User: What chemical problem does this site on the speckle-type POZ protein of Orchesella cincta pose?
Target: MIENETNTLVISDFDDVVVKGMLEYLYTGTTYCMAERAPELLQIAEKYNLEGLKENCEYAMAESLSHENAGMFLVLAHTHNAPHLKQRTVGFINW
Starting binder: SRARRERLRRENRIFLESAKRQHIELLAAQARASGGLSAAEVARQRADFEEFISEVSDEMDEEFERNQ

Reply: A binder must cover a greasy, mostly helical patch, including the target's Leu74, Val75, Val90 and Ile93, while accommodating its polar His78, Lys86 and Asn94. This one approaches with two helices. All structures and binding effects here are computed, not measured.

User: Does mutating the binder's glutamate 59 to tryptophan damage the interface?

Reply: Yes, predicted binding suffers badly. Glu59, on the second helix, forms a salt bridge with the target's Lys86. Tryptophan removes the charge and adds bulk, either of which could explain why no reliable pose emerges.

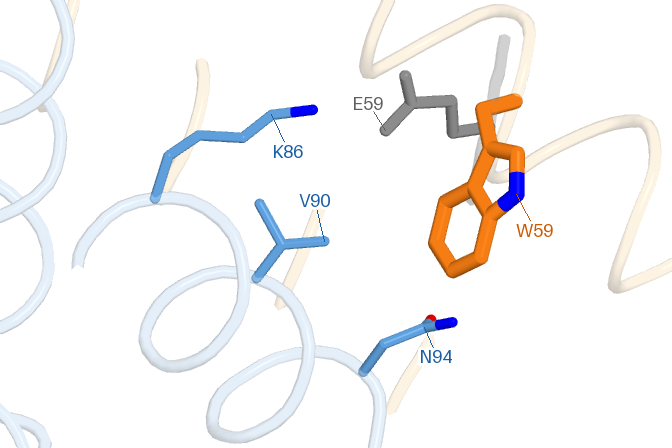
Glutamate 59 to tryptophan, overlaid on the parent's pose near Lys86, with old side chains gray, new ones orange and target residues blue. In every panel, a dashed line is a polar contact in that particular model; the text follows the consensus of the predictions, so the two can differ.

User: Is binding enhanced by aspartate 48 to tyrosine, phenylalanine 49 to methionine and glutamate 63 to aspartate together?

Reply: No, it is predicted to fall sharply, with no dependable placement. In the parent, Asp48 hydrogen-bonds to the target's His78, Phe49 covers Val75 and His78, and Glu63 grazes Asn94. The mutations' effects cannot be separated.

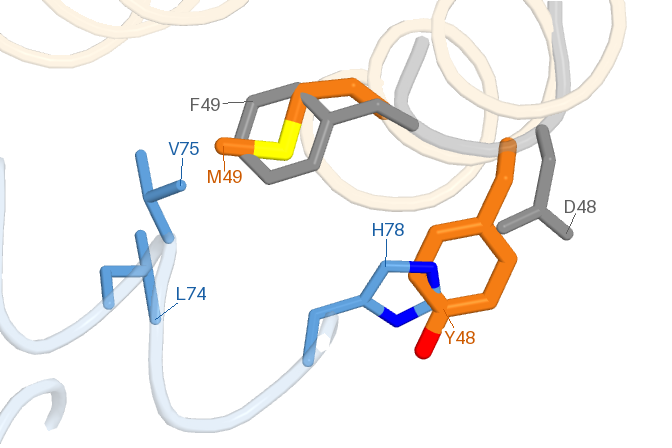
Tyrosine 48 and methionine 49, overlaid on the parent's pose beside Val75 and His78.

User: What happens with phenylalanine 15 to leucine, histidine 23 to threonine and glutamate 59 to serine?

Reply: Binding likely drops steeply, and the pose becomes uncertain. On the first helix, Phe15 nestles against the target's Ala70, Gly71, Leu74 and Ile93, while His23 meets Val75. Shrinking both while removing the salt bridge may sacrifice too much.

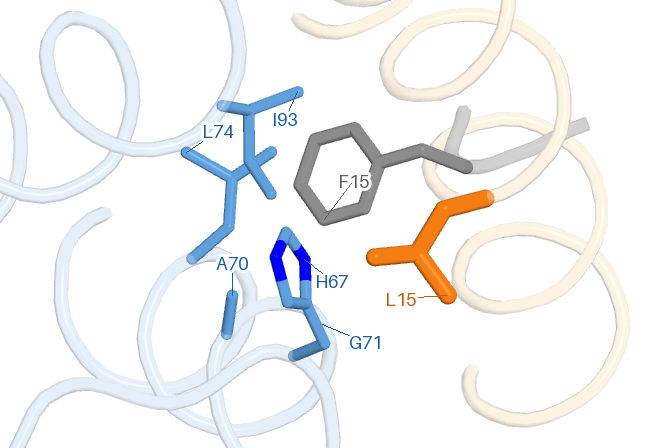
Phenylalanine 15 to leucine, overlaid on the parent's pose near Leu74 and Ile93.

User: Do alanine 19 to serine, glutamine 22 to arginine and phenylalanine 64 to histidine hurt?

Reply: Yes, binding likely suffers greatly, with no trustworthy pose. Gln22 originally hydrogen-bonds to the backbone of the target's Met72, while Ala19 skims Gly71, Leu74 and Val75, and Phe64 brushes Asn94. No single cause stands out.

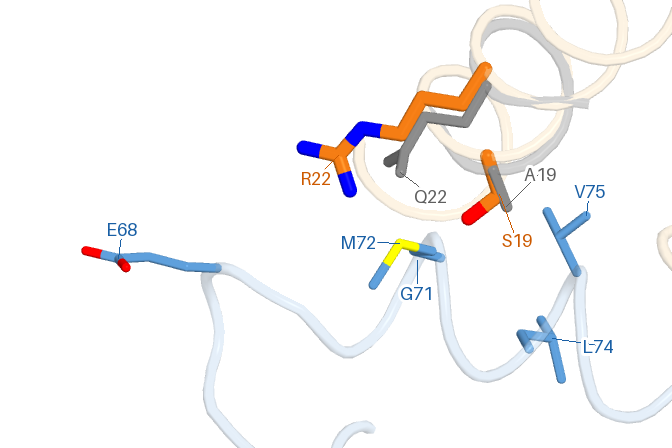
Arginine 22 and serine 19, overlaid on the parent's pose near Gly71 and Met72.

User: Is binding enhanced by phenylalanine 15 to glutamate alone?

Reply: No, the prediction is diminished binding and an unresolved pose. A carboxylate is probably costly to bury in the nonpolar patch that the ring covers.

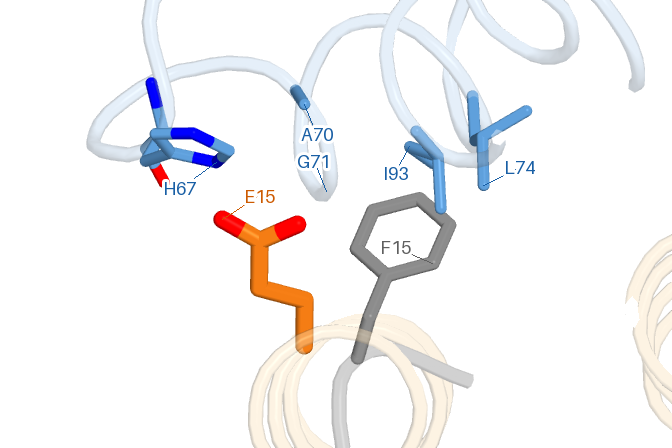
Phenylalanine 15 to glutamate among Ala70, Gly71, Leu74 and Ile93.

User: What happens with glutamate 11 to arginine?

Reply: Binding likely goes up, and this design becomes the parent. Glu11, on the first helix, has no lasting target contact. Arg11 hydrogen-bonds to the backbone of the target's Ile93 and Trp95, plausibly because it is longer and can donate to carbonyl oxygens.

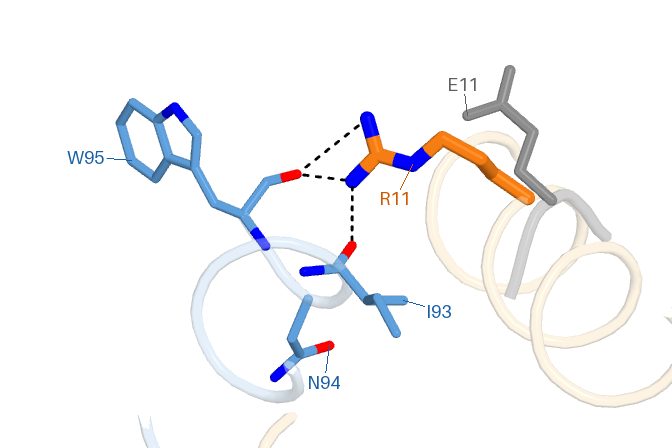
Glutamate 11 to arginine beside Ile93 and Trp95.

User: Does glutamine 22 to valine damage the interface?

Reply: No, binding likely holds, and the parent stays. Valine keeps contact with the target's Met72 and trades Gly71 for Val75. Nonpolar contact may offset the lost backbone bonds, from Gln22 to Met72 and from Arg11 to Trp95.

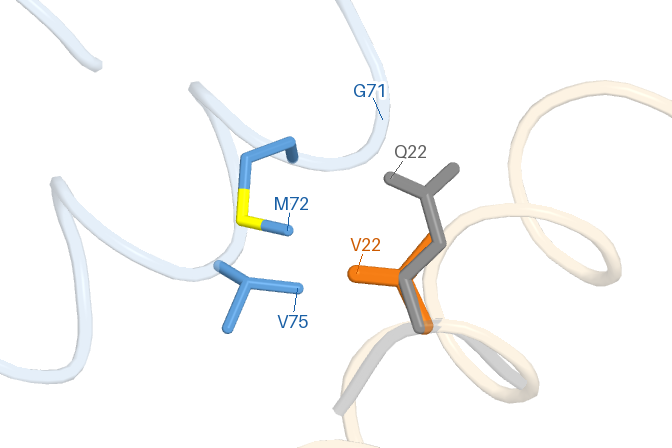
Glutamine 22 to valine near Gly71, Met72 and Val75.

User: Is binding enhanced by histidine 23 to phenylalanine?

Reply: No, it is essentially unaltered in the prediction, so histidine stays. Either ring rests against the target's Val75. The binder's Asp48 loses its bond to His78, and its Val56 leaves Val90, without evident cost.

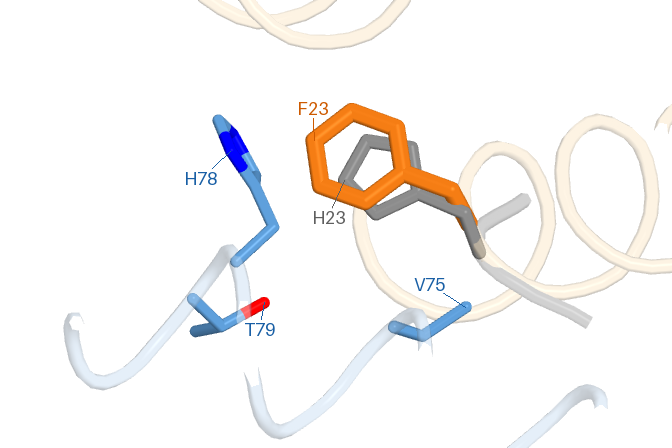
Histidine 23 to phenylalanine near Val75 and His78.

User: What happens with leucine 8 to methionine?

Reply: Binding likely rises, making this the new parent. The contacts do not explain why. Leu8, on the first helix, grazes the target's Trp95, while Met8 finds no steady partner. The binder also loses Arg11's bond to Trp95, Asn12's to Asn94 and Val56's contact with Val90.

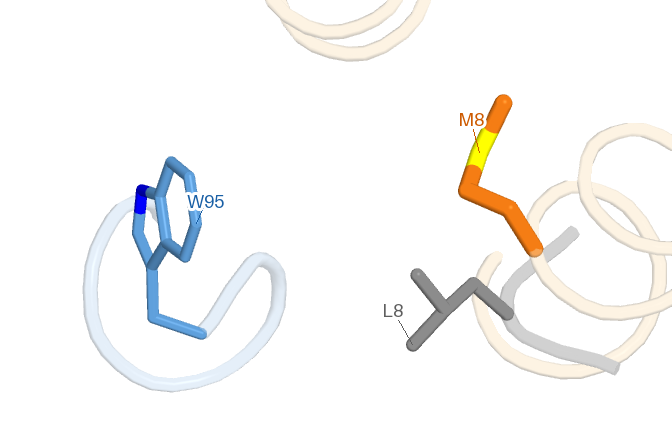
Leucine 8 to methionine near Trp95.

User: Does alanine 19 to glutamate harm the interface?

Reply: Yes, predicted binding suffers severely, and no convincing pose remains. Ala19 sits against the target's Gly71. Glycine lets helices approach closely, probably leaving little room or water for a larger, charged side chain.

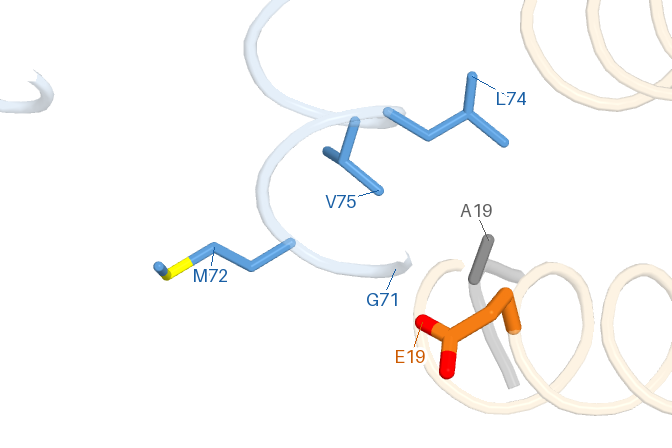
Alanine 19 to glutamate facing Gly71, Leu74 and Val75.

User: Is binding enhanced by isoleucine 53 to glutamine?

Reply: No, it is predicted to be greatly diminished, with an uncertain placement. Ile53 only brushes the target's Leu74, which hardly explains this. It may help hold the binder's helices together.

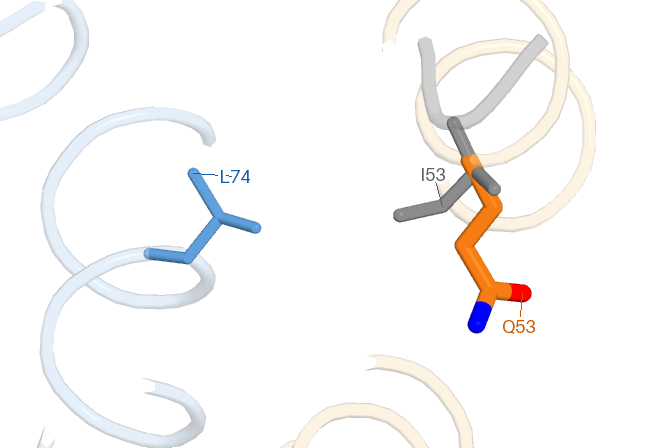
Isoleucine 53 to glutamine near Leu74.

User: What happens with histidine 23 to leucine, phenylalanine 49 to serine and asparagine 67 to aspartate?

Reply: Binding likely plunges, leaving no reliable pose. His23 and Phe49 both cover the target's Val75, Phe49 also meets His78, and Asn67 skims Trp95. Serine's small polar group is a plausible culprit, though it is not isolated.

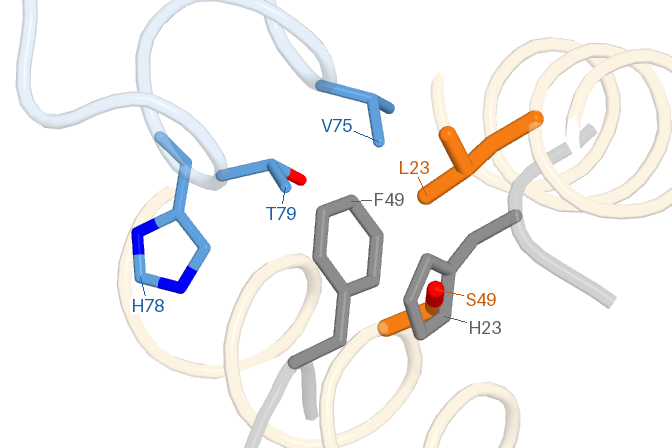
Serine 49 and leucine 23 near Val75 and His78.

User: Do aspartate 48 to isoleucine, phenylalanine 52 to tyrosine and glutamate 63 to aspartate damage the interface?

Reply: Yes, binding likely suffers. Ile48 cannot keep the hydrogen bond to the target's His78. Tyr52 retains the contacts with Leu74, His78 and Lys86, and Asp63 bonds to Asn94 as the parent's glutamate does, while the binder's Asn12, Val56 and Met60 gain contacts. That lost bond also vanishes harmlessly with Phe23, so the cause is unclear.

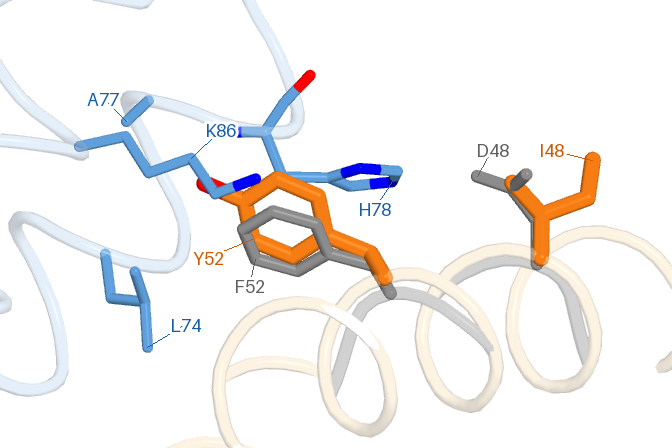
Tyrosine 52 and isoleucine 48 near Leu74, His78 and Lys86.

User: Is binding enhanced by methionine 60 to serine?

Reply: No, modelled binding is much diminished, and the pose is unsettled. Met60 lies against the target's Ile93 and Asn94, and serine is probably too short and polar to cover them.

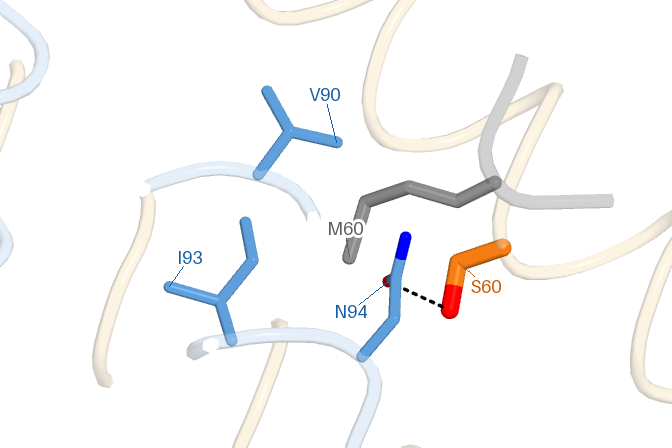
Methionine 60 to serine near Ile93 and Asn94.

User: What happens with asparagine 12 to histidine, phenylalanine 49 to methionine and methionine 60 to leucine?

Reply: Binding likely goes up, and all three are carried forward. His12 hydrogen-bonds to the target's Asn94, which the parent's Asn12 only grazes. Met49 still covers Val75 and His78. Leu60 keeps Ile93, adds Val90 and bonds to Asn94 through its backbone. The binder's Met8, Phe15 and Val56 also reach Asn94, Thr89 and Leu74 respectively, though Gln22 loses its hydrogen bond. A closer overall fit may be responsible, but no one mutation can be credited.

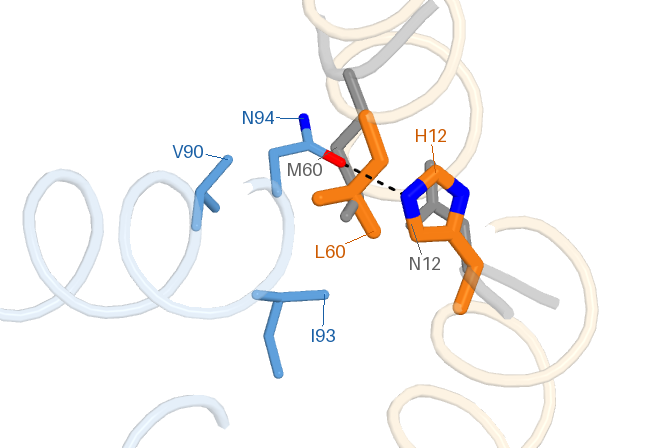
Methionine 60 to leucine and asparagine 12 to histidine near Val90, Ile93 and Asn94.

User: Does phenylalanine 52 to leucine hurt?

Reply: Yes, binding likely suffers. The ring spans the target's Leu74, His78 and Lys86, whereas leucine only skims His78 and Thr79. The binder shifts: Phe15 exchanges Leu74 and Thr89 for His67 and Phe92, Arg11 bonds to Phe92's backbone, and His23 leaves Val75. The broad ring seems to anchor the pose.

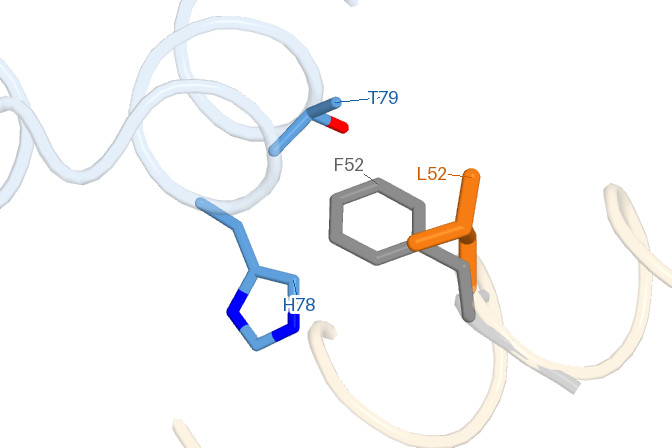
Phenylalanine 52 to leucine near His78 and Thr79, with the parent overlaid on the new pose.

User: Is binding enhanced by leucine 26 to arginine?

Reply: No, predicted binding is essentially unaltered, so leucine stays. Leu26 brushes the target's Val75 and Thr79, and arginine just as lightly meets Gln43, Val75, Leu76 and His80, suggesting a tolerant edge position.

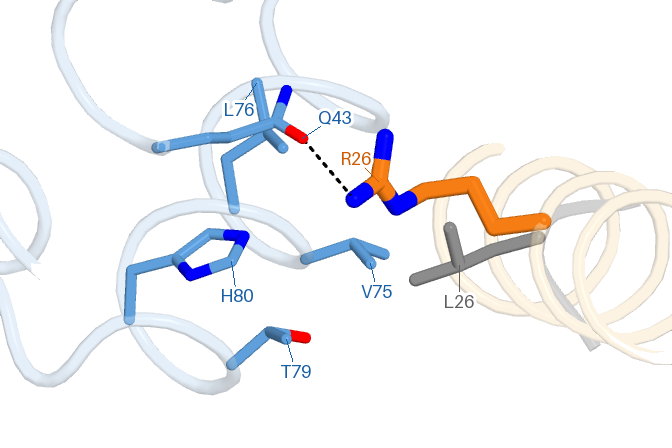
Leucine 26 to arginine near Gln43, Val75, Leu76 and His80.

User: Which design is best overall?

Reply: The one with Met8, Arg11, His12, Met49 and Leu60, which has a confidently modelled interface and far better predicted binding than the start.
Final binder: SRARRERMRRRHRIFLESAKRQHIELLAAQARASGGLSAAEVARQRADMEEFISEVSDELDEEFERNQ

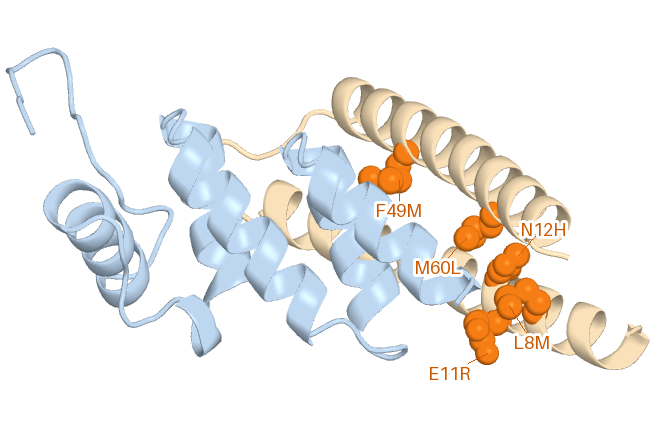
The final complex, with the target pale blue, the binder pale orange and the mutated side chains as orange spheres.

User: What does this target want from a binder?

Reply: The predictions favor a nonpolar center: Phe15 and Phe52 around the target's Leu74, a small Ala19 against Gly71, and sizeable hydrophobic side chains at binder position 49, over Val75 and His78, and position 60, over Val90 and Ile93. They also favor Ile53 and Met8, for less clear reasons.

At the rim, they favor Arg11 donating to the target's backbone and Glu59 pairing with Lys86. His12 and Asp48 supply hydrogen bonds of unproven individual value, while binder positions 22, 23 and 26 each tolerate the one substitution tried alone. The predictions argue against negative charge at 15 or 19, polar replacements at 53 or 60, tryptophan at 59, and trading the ring at 52 for leucine.